Side-chain edits in a nanobody against a DUF4905 protein

The target is a DUF4905 domain-containing protein from Mucilaginibacter. Its site combines strands bearing hydrophobic and charged side chains with loops that supply several acidic groups.

Target sequence: MLILAPHITHKFNGDIWRLDIDEITSTLVLEIRNEKDKMVSFAAVSLPNGLLNFEGYTTPVRWLTGMETAFDGVLLLHHYQSASGPAHKGIIALNVATAGVLWSNYSLAFDHLTINGPVAYNTQMLPKKLSLLNIKTGEVMRPFNAADDGELLKNIKVPRMLSPSQYHGELPTQPYGSMIHYYEHNNFRIVSLHTQDAGVLNQRLYIIKGEDVIYEDLLNAGIQKLQPEAFVLHKNWLICLKNKNELLVFSL

Starting nanobody: EVQLVESGGGLVQPGGSLRLSCAASGFTSSIITMAWYRQAPGKGRELVAGINIGGSTTYADSVKGRFTISRDNAKNTLYLQMNSLRPEDTAVYYCAADQKPRWLFGWFYDYWGQGTLVTVSS

The two are predicted to dock like this:
């Protein structure tokens, strides 16, 4: 067992900007943007079976749209109210397995996700009144109750920044810069770091078990700036981004 | 109620320094990514610097070496130390936050502050 292979690998037509996870269905959802064409699309990937449920879903607005959250088989999208500000308007609910539209309501704005489902409010009504929605139908179930409707915290782990001297053992290569990205999961150590060749930076990923490098990849080549961390972890799934547009997922 | 409140803006001479703060409140889950943006009169909004919860940073070329972004995760506060200020740094500076992991520091964030004005002039 000297080489680990990705559980999932997929290139998108556009850059992966954000991710979220529906922890109920173990579905990874992605917001993909093509800045040249001013297009936003959404994708969903089943983590257990390693298959793309769908990609390339767009809304009529094309660019001024984004994802809110994913929960219990549903992906919630919004539109931005205008090009000049961050205000959200409307909710569009998709089936994460099919991209089928379950419902939409352009009078509501999403507020936050609870363990009992999404909370929203009517943007045309004052004072702002928070209501718990049935995520599958969009119907108001009841007013939000802070005592009963605790926020749902997503289990997404972000790597730490360490100096090379804080790393236990020998790094597989000499890092450029003073910091590496590091996470430890069971007996795996996941490291991303930068190297420099002739003034050009590269970002590399290493997956290490014990003293053995069991996976090595060049995540970004020919970059001009140090990049943020290229991976996150959800349970046993290591989720990596390569060349801005390629998803790699490992089952650790 | 979710709020991002910037402070620390003002009038400063070229070569001077300012420290901006952004206090985040009302968030019920971890803020994964925070950033400073600025908008000069008649121009589009541009990234100044970004930082994630793990401490990774990015900077616009125009501010690299002069500005330092930092965050205090315990206080949910974002900072921007601005040194060697120039007239072209004159802008309204905005704090932005997102609760999702981000690959790219674009301008599409879930939450934005109201902005604080920085004026650099003699």
């Amino acid at each position: 067992m000297l080489i680990l292979a990705p559980h999932i690998t997929h290139k998108f037509n556009g850059d992966i900007w954000r991710l979220d996870i529906d922890e109920i269905t173990s579905t990874l959802v992605l917001e993909i943007r093509n800045e040249k064409d001013k297009m936003v699309s959404f994708a969903a990937v089943s983590l257990p079976n390693g298959l793309l449920n769908f990609e390339g879903y767009t809304t009529p607005v094309r660019w001024l749209t984004g994802m809110e959250t994913a929960f219990d088989g549903v992906l919630l999208l919004h539109h931005y109210q205008s090009a000049s500000g961050p205000a959200h308007k409307g909710i569009i609910a998709l089936n994460v397995a099919t991209a089928g539209v379950l419902w939409s309501n352009y009078s509501l704005a999403f507020d936050h996700l609870t363990i009992n489902g999404p909370v929203a409010y009517n943007t045309q009504m004052l004072p702002k009144k928070l209501s718990l929605l049935n995520i599958k139908t969009g119907e108001v179930m009841r007013p939000f109750n802070a005592a009963d409707d605790g926020e749902l915290l997503k289990n997404i782990k972000v790597p730490r920044m360490l100096s090379p001297s804080q790393y236990h053992g020998e790094l597989p290569t000499q890092p450029y810069g003073s910091m590496i990205h590091y996470y430890e999961h069971n007996n795996f150590r996941i490291v991303s770091l930068h190297t420099q060749d002739a003034g050009v930076l590269n970002q590399r990923l290493y997956i290490i078990k014990g003293e053995d490098v069991i996976y090595e990849d060049l995540l970004n080549a020919g970059i001009q700036k140090l990049q943020p961390e290229a991976f996150v972890l959800h349970k046993n799934w290591l989720i990596c981004l390569k060349n801005k547009n390629e998803l790699l997922v490992f089952s650790l | 109620e979710v709020q991002l409140v910037e402070s620390g803006g003002g009038l400063v001479q070229p070569g001077g320094s300012l420290r901006l703060s952004c206090a985040a409140s009302g968030f019920t889950s971890s803020i994964i990514t925070m950033a400073w943006y600025r908008q000069a009169p008649g121009k589009g909004r541009e990234l100044v610097a970004g930082i994630n919860i793990g401490g990774s940073t990015t900077y616009a070329d125009s501010v690299k070496g002069r500005f330092t972004i930092s965050r205090d995760n315990a206080k949910n506060t974002l900072y921007l130390q601005m040194n060697s200020l120039r007239p072209e740094d004159t802008a309204v500076y905005y704090c932005a936050a997102d609760q999702k992991p981000r690959w790219l520091f674009g301008w599409f964030y879930d939450y934005w502050g109201q902005g604080t004005l920085v004026t650099v002039s003699s």

The structures here are computed, so every effect on binding is a prediction, not a measurement.

In the starting model, the binder's CDR3 makes backbone hydrogen bonds with target Trp17 and Leu19. CDR1 meets target Glu151, and CDR2 meets target Glu229. Each design edits the running best, which is initially this nanobody.

The first design puts isoleucine in place of Gly54, in CDR2. Computed binding goes down sharply. The glycine lightly brushes target Pro159, Arg160 and Met161, whereas the variant cannot be placed reliably on the target. There may be no room for a branched side chain, or the loop may need glycine's flexibility. Gly54 stays.

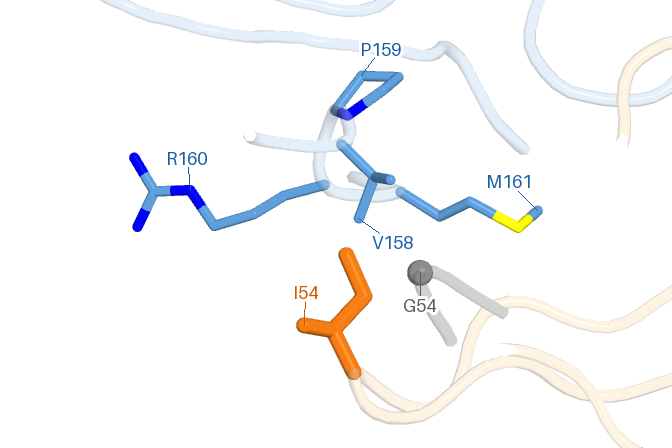
Isoleucine (orange) in place of Gly54 (gray), with target Val158, Pro159, Arg160 and Met161 in blue. Dashes in these pictures mark polar contacts in a single prediction; some don't hold up in repeat predictions, and the text doesn't count them.

The next design has two CDR3 edits, lysine in place of Gln99 and valine in place of Pro101. The modelled interface improves. Gln99 only grazes target Glu151, while lysine forms a salt bridge with it. Valine keeps proline's backbone hydrogen bond to target Leu19 and its contacts with target Leu19, Ile156 and Val232. The new charge pair is a plausible cause, but neither edit is tested alone. Both are carried forward.

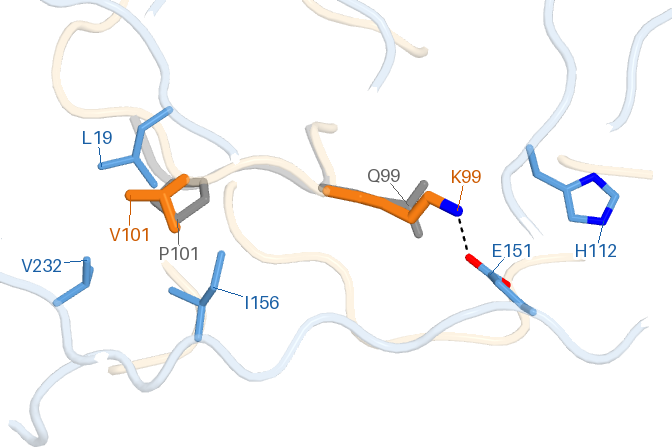
Lysine in place of Gln99 and valine in place of Pro101, with target Leu19, Glu151, Ile156 and Val232.

With glutamine in place of Leu104, also in CDR3, the design outperforms the running best in silico. Leucine lies against target Asp15, Trp17 and Lys244; glutamine keeps only Trp17, while binder Ile32 picks up target Val158. A polar amide probably suits the two charged neighbors better than a hydrocarbon does. The edit is kept.

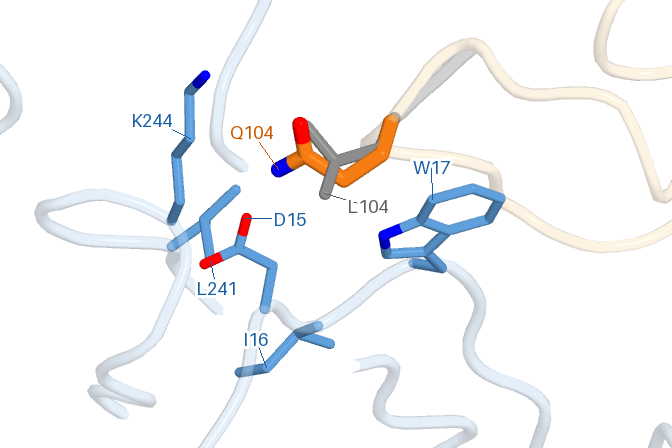
Glutamine in place of Leu104, near target Asp15, Trp17 and Lys244.

Phenylalanine in place of the new Gln104 is predicted to be damaging. The ring reaches beyond target Trp17 to Asp15, Ile16 and Lys244. Binder Phe108 gains a backbone hydrogen bond to target Arg18 but loses target Leu64, and binder Trp103 loses target Ile239. The added bulk may disturb neighboring packing, so touching more of the target need not help. Glutamine remains.

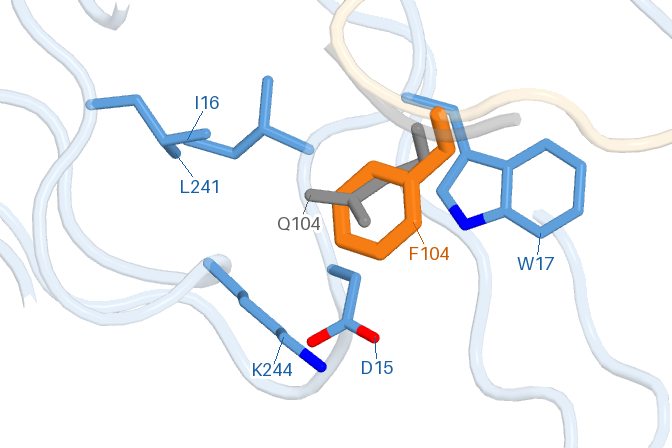
Phenylalanine in place of Gln104, near target Asp15, Ile16, Trp17 and Lys244.

In CDR1, serine in place of Thr28 leaves computed binding about level. Both hydrogen-bond to target Glu151, and only threonine also rests against it, which suggests that its methyl group adds little. The running best keeps threonine.

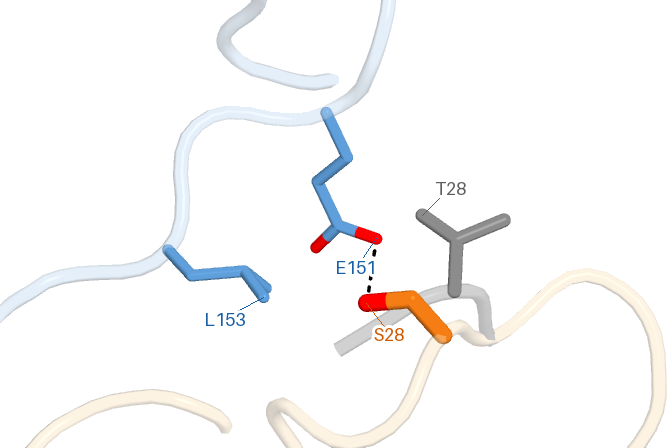
Serine in place of Thr28, with target Glu151 and Leu153.

Next comes isoleucine in place of the adjacent Ser29. The modelled interface deteriorates severely. Serine hydrogen-bonds to target Glu151 and touches target Leu153, but the variant has no dependable binding arrangement. Losing the hydroxyl, adding bulk or both could be responsible. The edit is dropped.

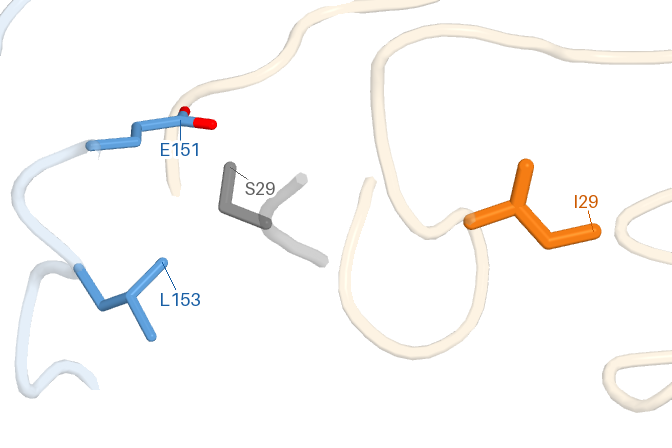
Isoleucine in place of Ser29, overlaid on the earlier design's pose beside target Glu151 and Leu153.

Lysine in place of Asn52, in CDR2, is predicted to be tolerated, with no clear gain. Asparagine's hydrogen bond to target Glu229 gives way to packing against target Pro228 and Glu229, and binder Ile32 loses target Val158. Despite the opposite charges, no salt bridge appears, and the exchange seems roughly even. Asn52 is retained.

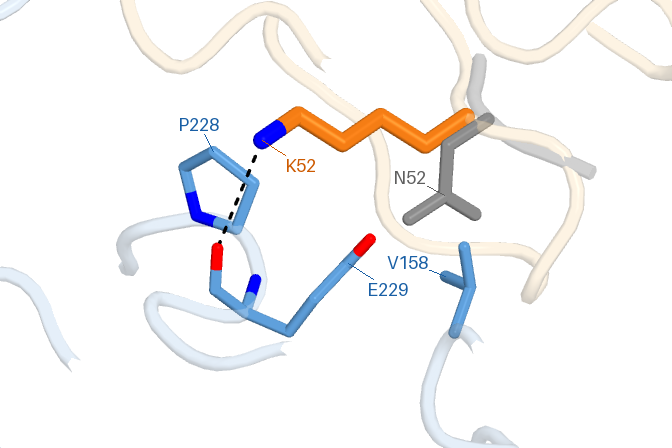
Lysine in place of Asn52, with target Val158, Pro228 and Glu229.

Histidine in place of Gln104 performs about as well as the running best in silico. It keeps the contact with target Trp17 and adds a hydrogen bond to target Glu35. This fits a preference for polar side chains here, although the extra bond brings no evident benefit. Glutamine stays.

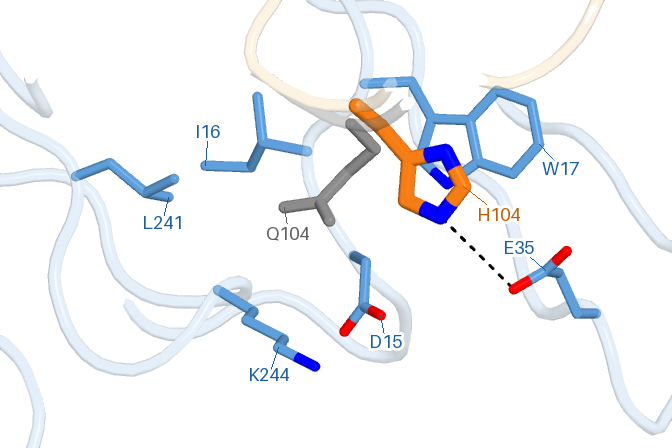
Histidine in place of Gln104, with target Trp17, Glu35 and Lys244.

With tryptophan in place of Tyr109, in CDR3, computed binding goes up. Tyrosine only skims target Tyr80, and tryptophan has similarly faint contact with target Tyr80 and His88, while binder Ile32 loses target Val158. These contacts do not explain the gain. Trp109 joins the running best.

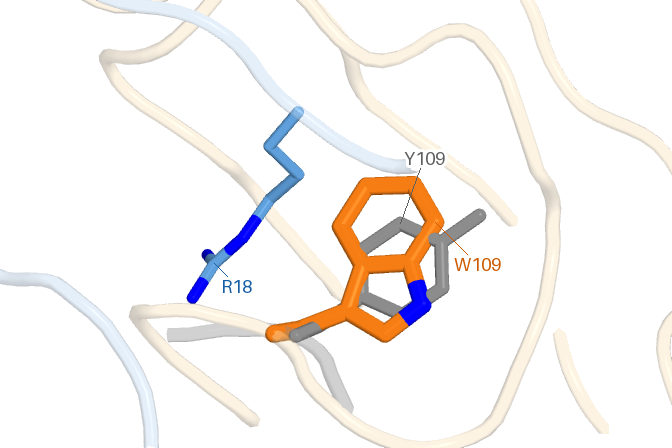
Tryptophan in place of Tyr109, with target Arg18.

Tyrosine in place of Trp107, in the same loop, is predicted to be advantageous. Tryptophan sits against target Ser84 and Gly85, whereas tyrosine only brushes target Trp17 and Ala83. Binder Lys100 gains a hydrogen bond to the backbone of target Met67, so the smaller ring may help indirectly by letting CDR3 settle. This edit is carried forward.

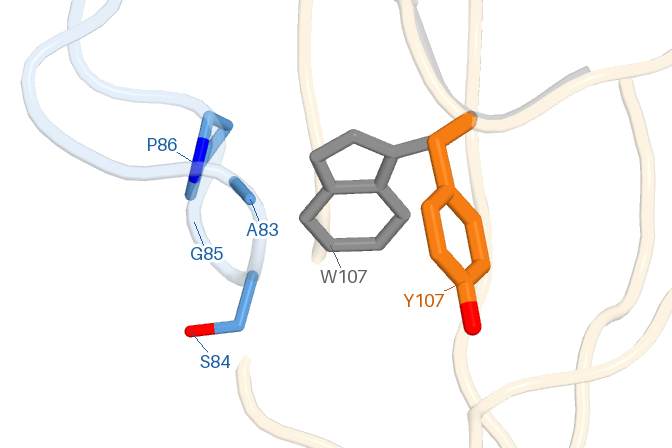
Tyrosine in place of Trp107, beside target Ala83, Ser84, Gly85 and Pro86.

A design with leucine in place of Trp103, in the middle of CDR3, underperforms in silico by a wide margin. Tryptophan fills a largely hydrophobic pocket made of target Ile16, Leu19, Ala230, Phe231, Ile239, Cys240 and Leu241. Leucine keeps the backbone hydrogen bond to target Trp17 but reaches only Ile16, Leu19 and Leu241 in that pocket, and is probably too small. Among other shifts, binder Phe27 loses target His112, and a new salt bridge from binder Lys100 to target Glu68 does not compensate. Trp103 stays.

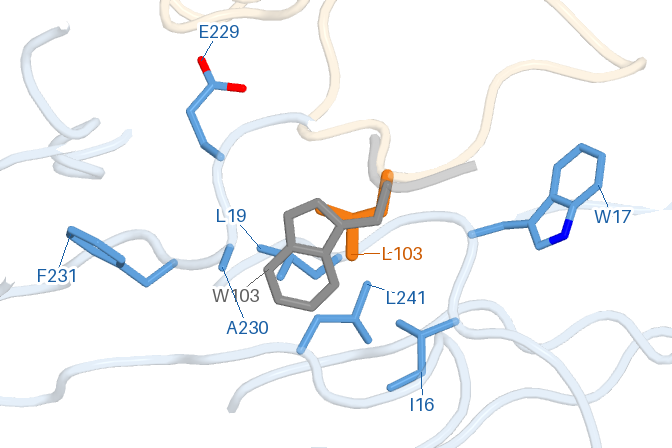
Leucine in place of Trp103, among target Ile16, Leu19, Ala230, Phe231 and Leu241.

Another design combines phenylalanine in place of Ser29 with valine in place of Gln104. Computed binding goes down steeply. The nanobody shifts on the target, and serine's backbone hydrogen bond to target Glu151 disappears, with phenylalanine finding no lasting partner. Valine still touches target Trp17 but lacks the backbone bond to it and the contact with target Lys244 that glutamine now makes. The result fits a dislike of bulk at binder position 29, though either edit could be responsible. Neither is kept.

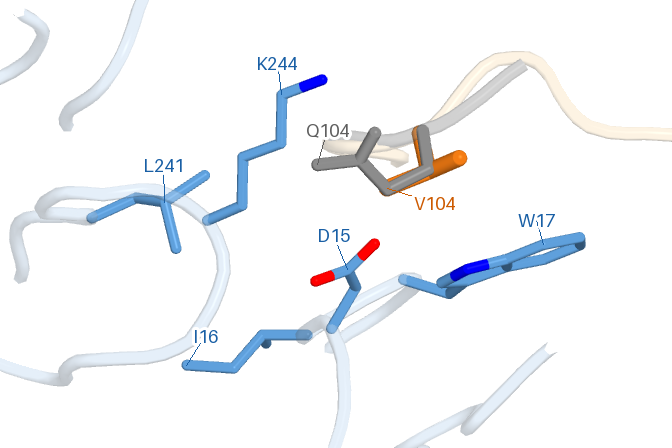
Valine in place of Gln104, near target Asp15, Trp17 and Lys244.

Isoleucine in place of Asn52, together with alanine in place of Phe108, is predicted to be highly damaging. Isoleucine touches target Glu229 without asparagine's hydrogen bond. In CDR3, phenylalanine spans target Trp17, Arg33, Trp63, Leu64 and Tyr80; alanine retains only Tyr80 and adds a backbone bond to target Arg18. Uncovering this aromatic patch is probably costly, but the two effects cannot be separated. Both edits are dropped.

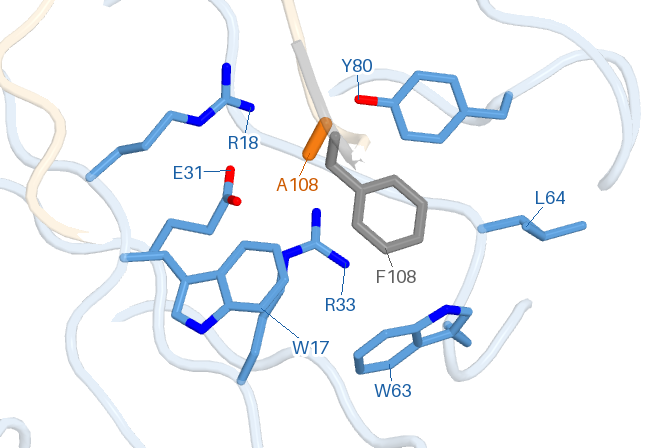
Alanine in place of Phe108, with target Trp17, Arg33, Trp63, Leu64 and Tyr80.

With arginine in place of both Ser56 and Lys99, the modelled interface deteriorates. In CDR2, serine's hydrogen bonds to target His181 and Glu229 are traded for packing against target Met161, His181 and Pro228 and a bond to the backbone of target Gln227. Binder Arg99 preserves the salt bridge to target Glu151, although binder Ser29 loses its bond to that residue. The lost hydrogen bonds may outweigh the new contacts, but neither edit is isolated. The running best is unchanged.

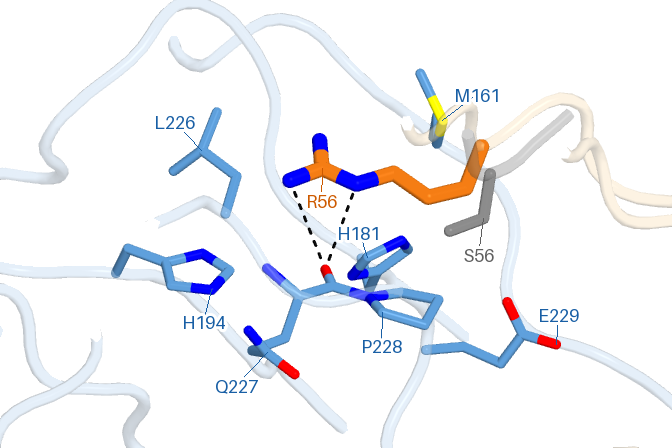
Arginine in place of Ser56, with target Met161, His181, Gln227, Pro228 and Glu229.

The best design overall carries Lys99, Val101, Gln104, Tyr107 and Trp109, all in CDR3. It far outperforms the starting nanobody in silico, and its interface is predicted with confidence.

Final nanobody: EVQLVESGGGLVQPGGSLRLSCAASGFTSSIITMAWYRQAPGKGRELVAGINIGGSTTYADSVKGRFTISRDNAKNTLYLQMNSLRPEDTAVYYCAADKKVRWQFGYFWDYWGQGTLVTVSS

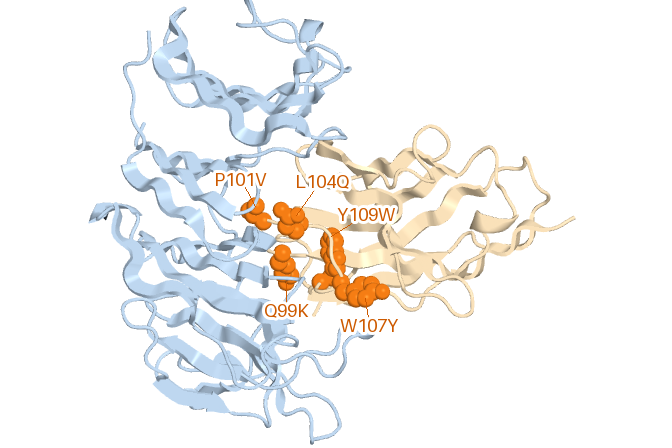
The final complex, with the target pale blue, the binder pale orange and the side chains that differ from the start as orange spheres.

Against this target, the predictions favor a CDR3 that pairs its backbone with target Trp17 and Leu19 and fills the hydrophobic pocket with binder Trp103. Binder Phe108 probably serves as a second anchor, while Val101 covers a nonpolar patch. Salt bridges join binder Asp98 and Asp110 to target Arg18, and binder Lys99 to target Glu151. The models also prefer polar glutamine or histidine at binder position 104 and, for less clear reasons, tyrosine at 107 and tryptophan at 109.

In the other binder loops, they favor small residues: Ser29, Gly54 and, more tentatively, Ser56. Positions 28 and 52 allow some variation among polar side chains. The predictions argue against bulky hydrophobic residues at 29, 54 and 104, and against shrinking the aromatic side chain at 103 or, probably, at 108.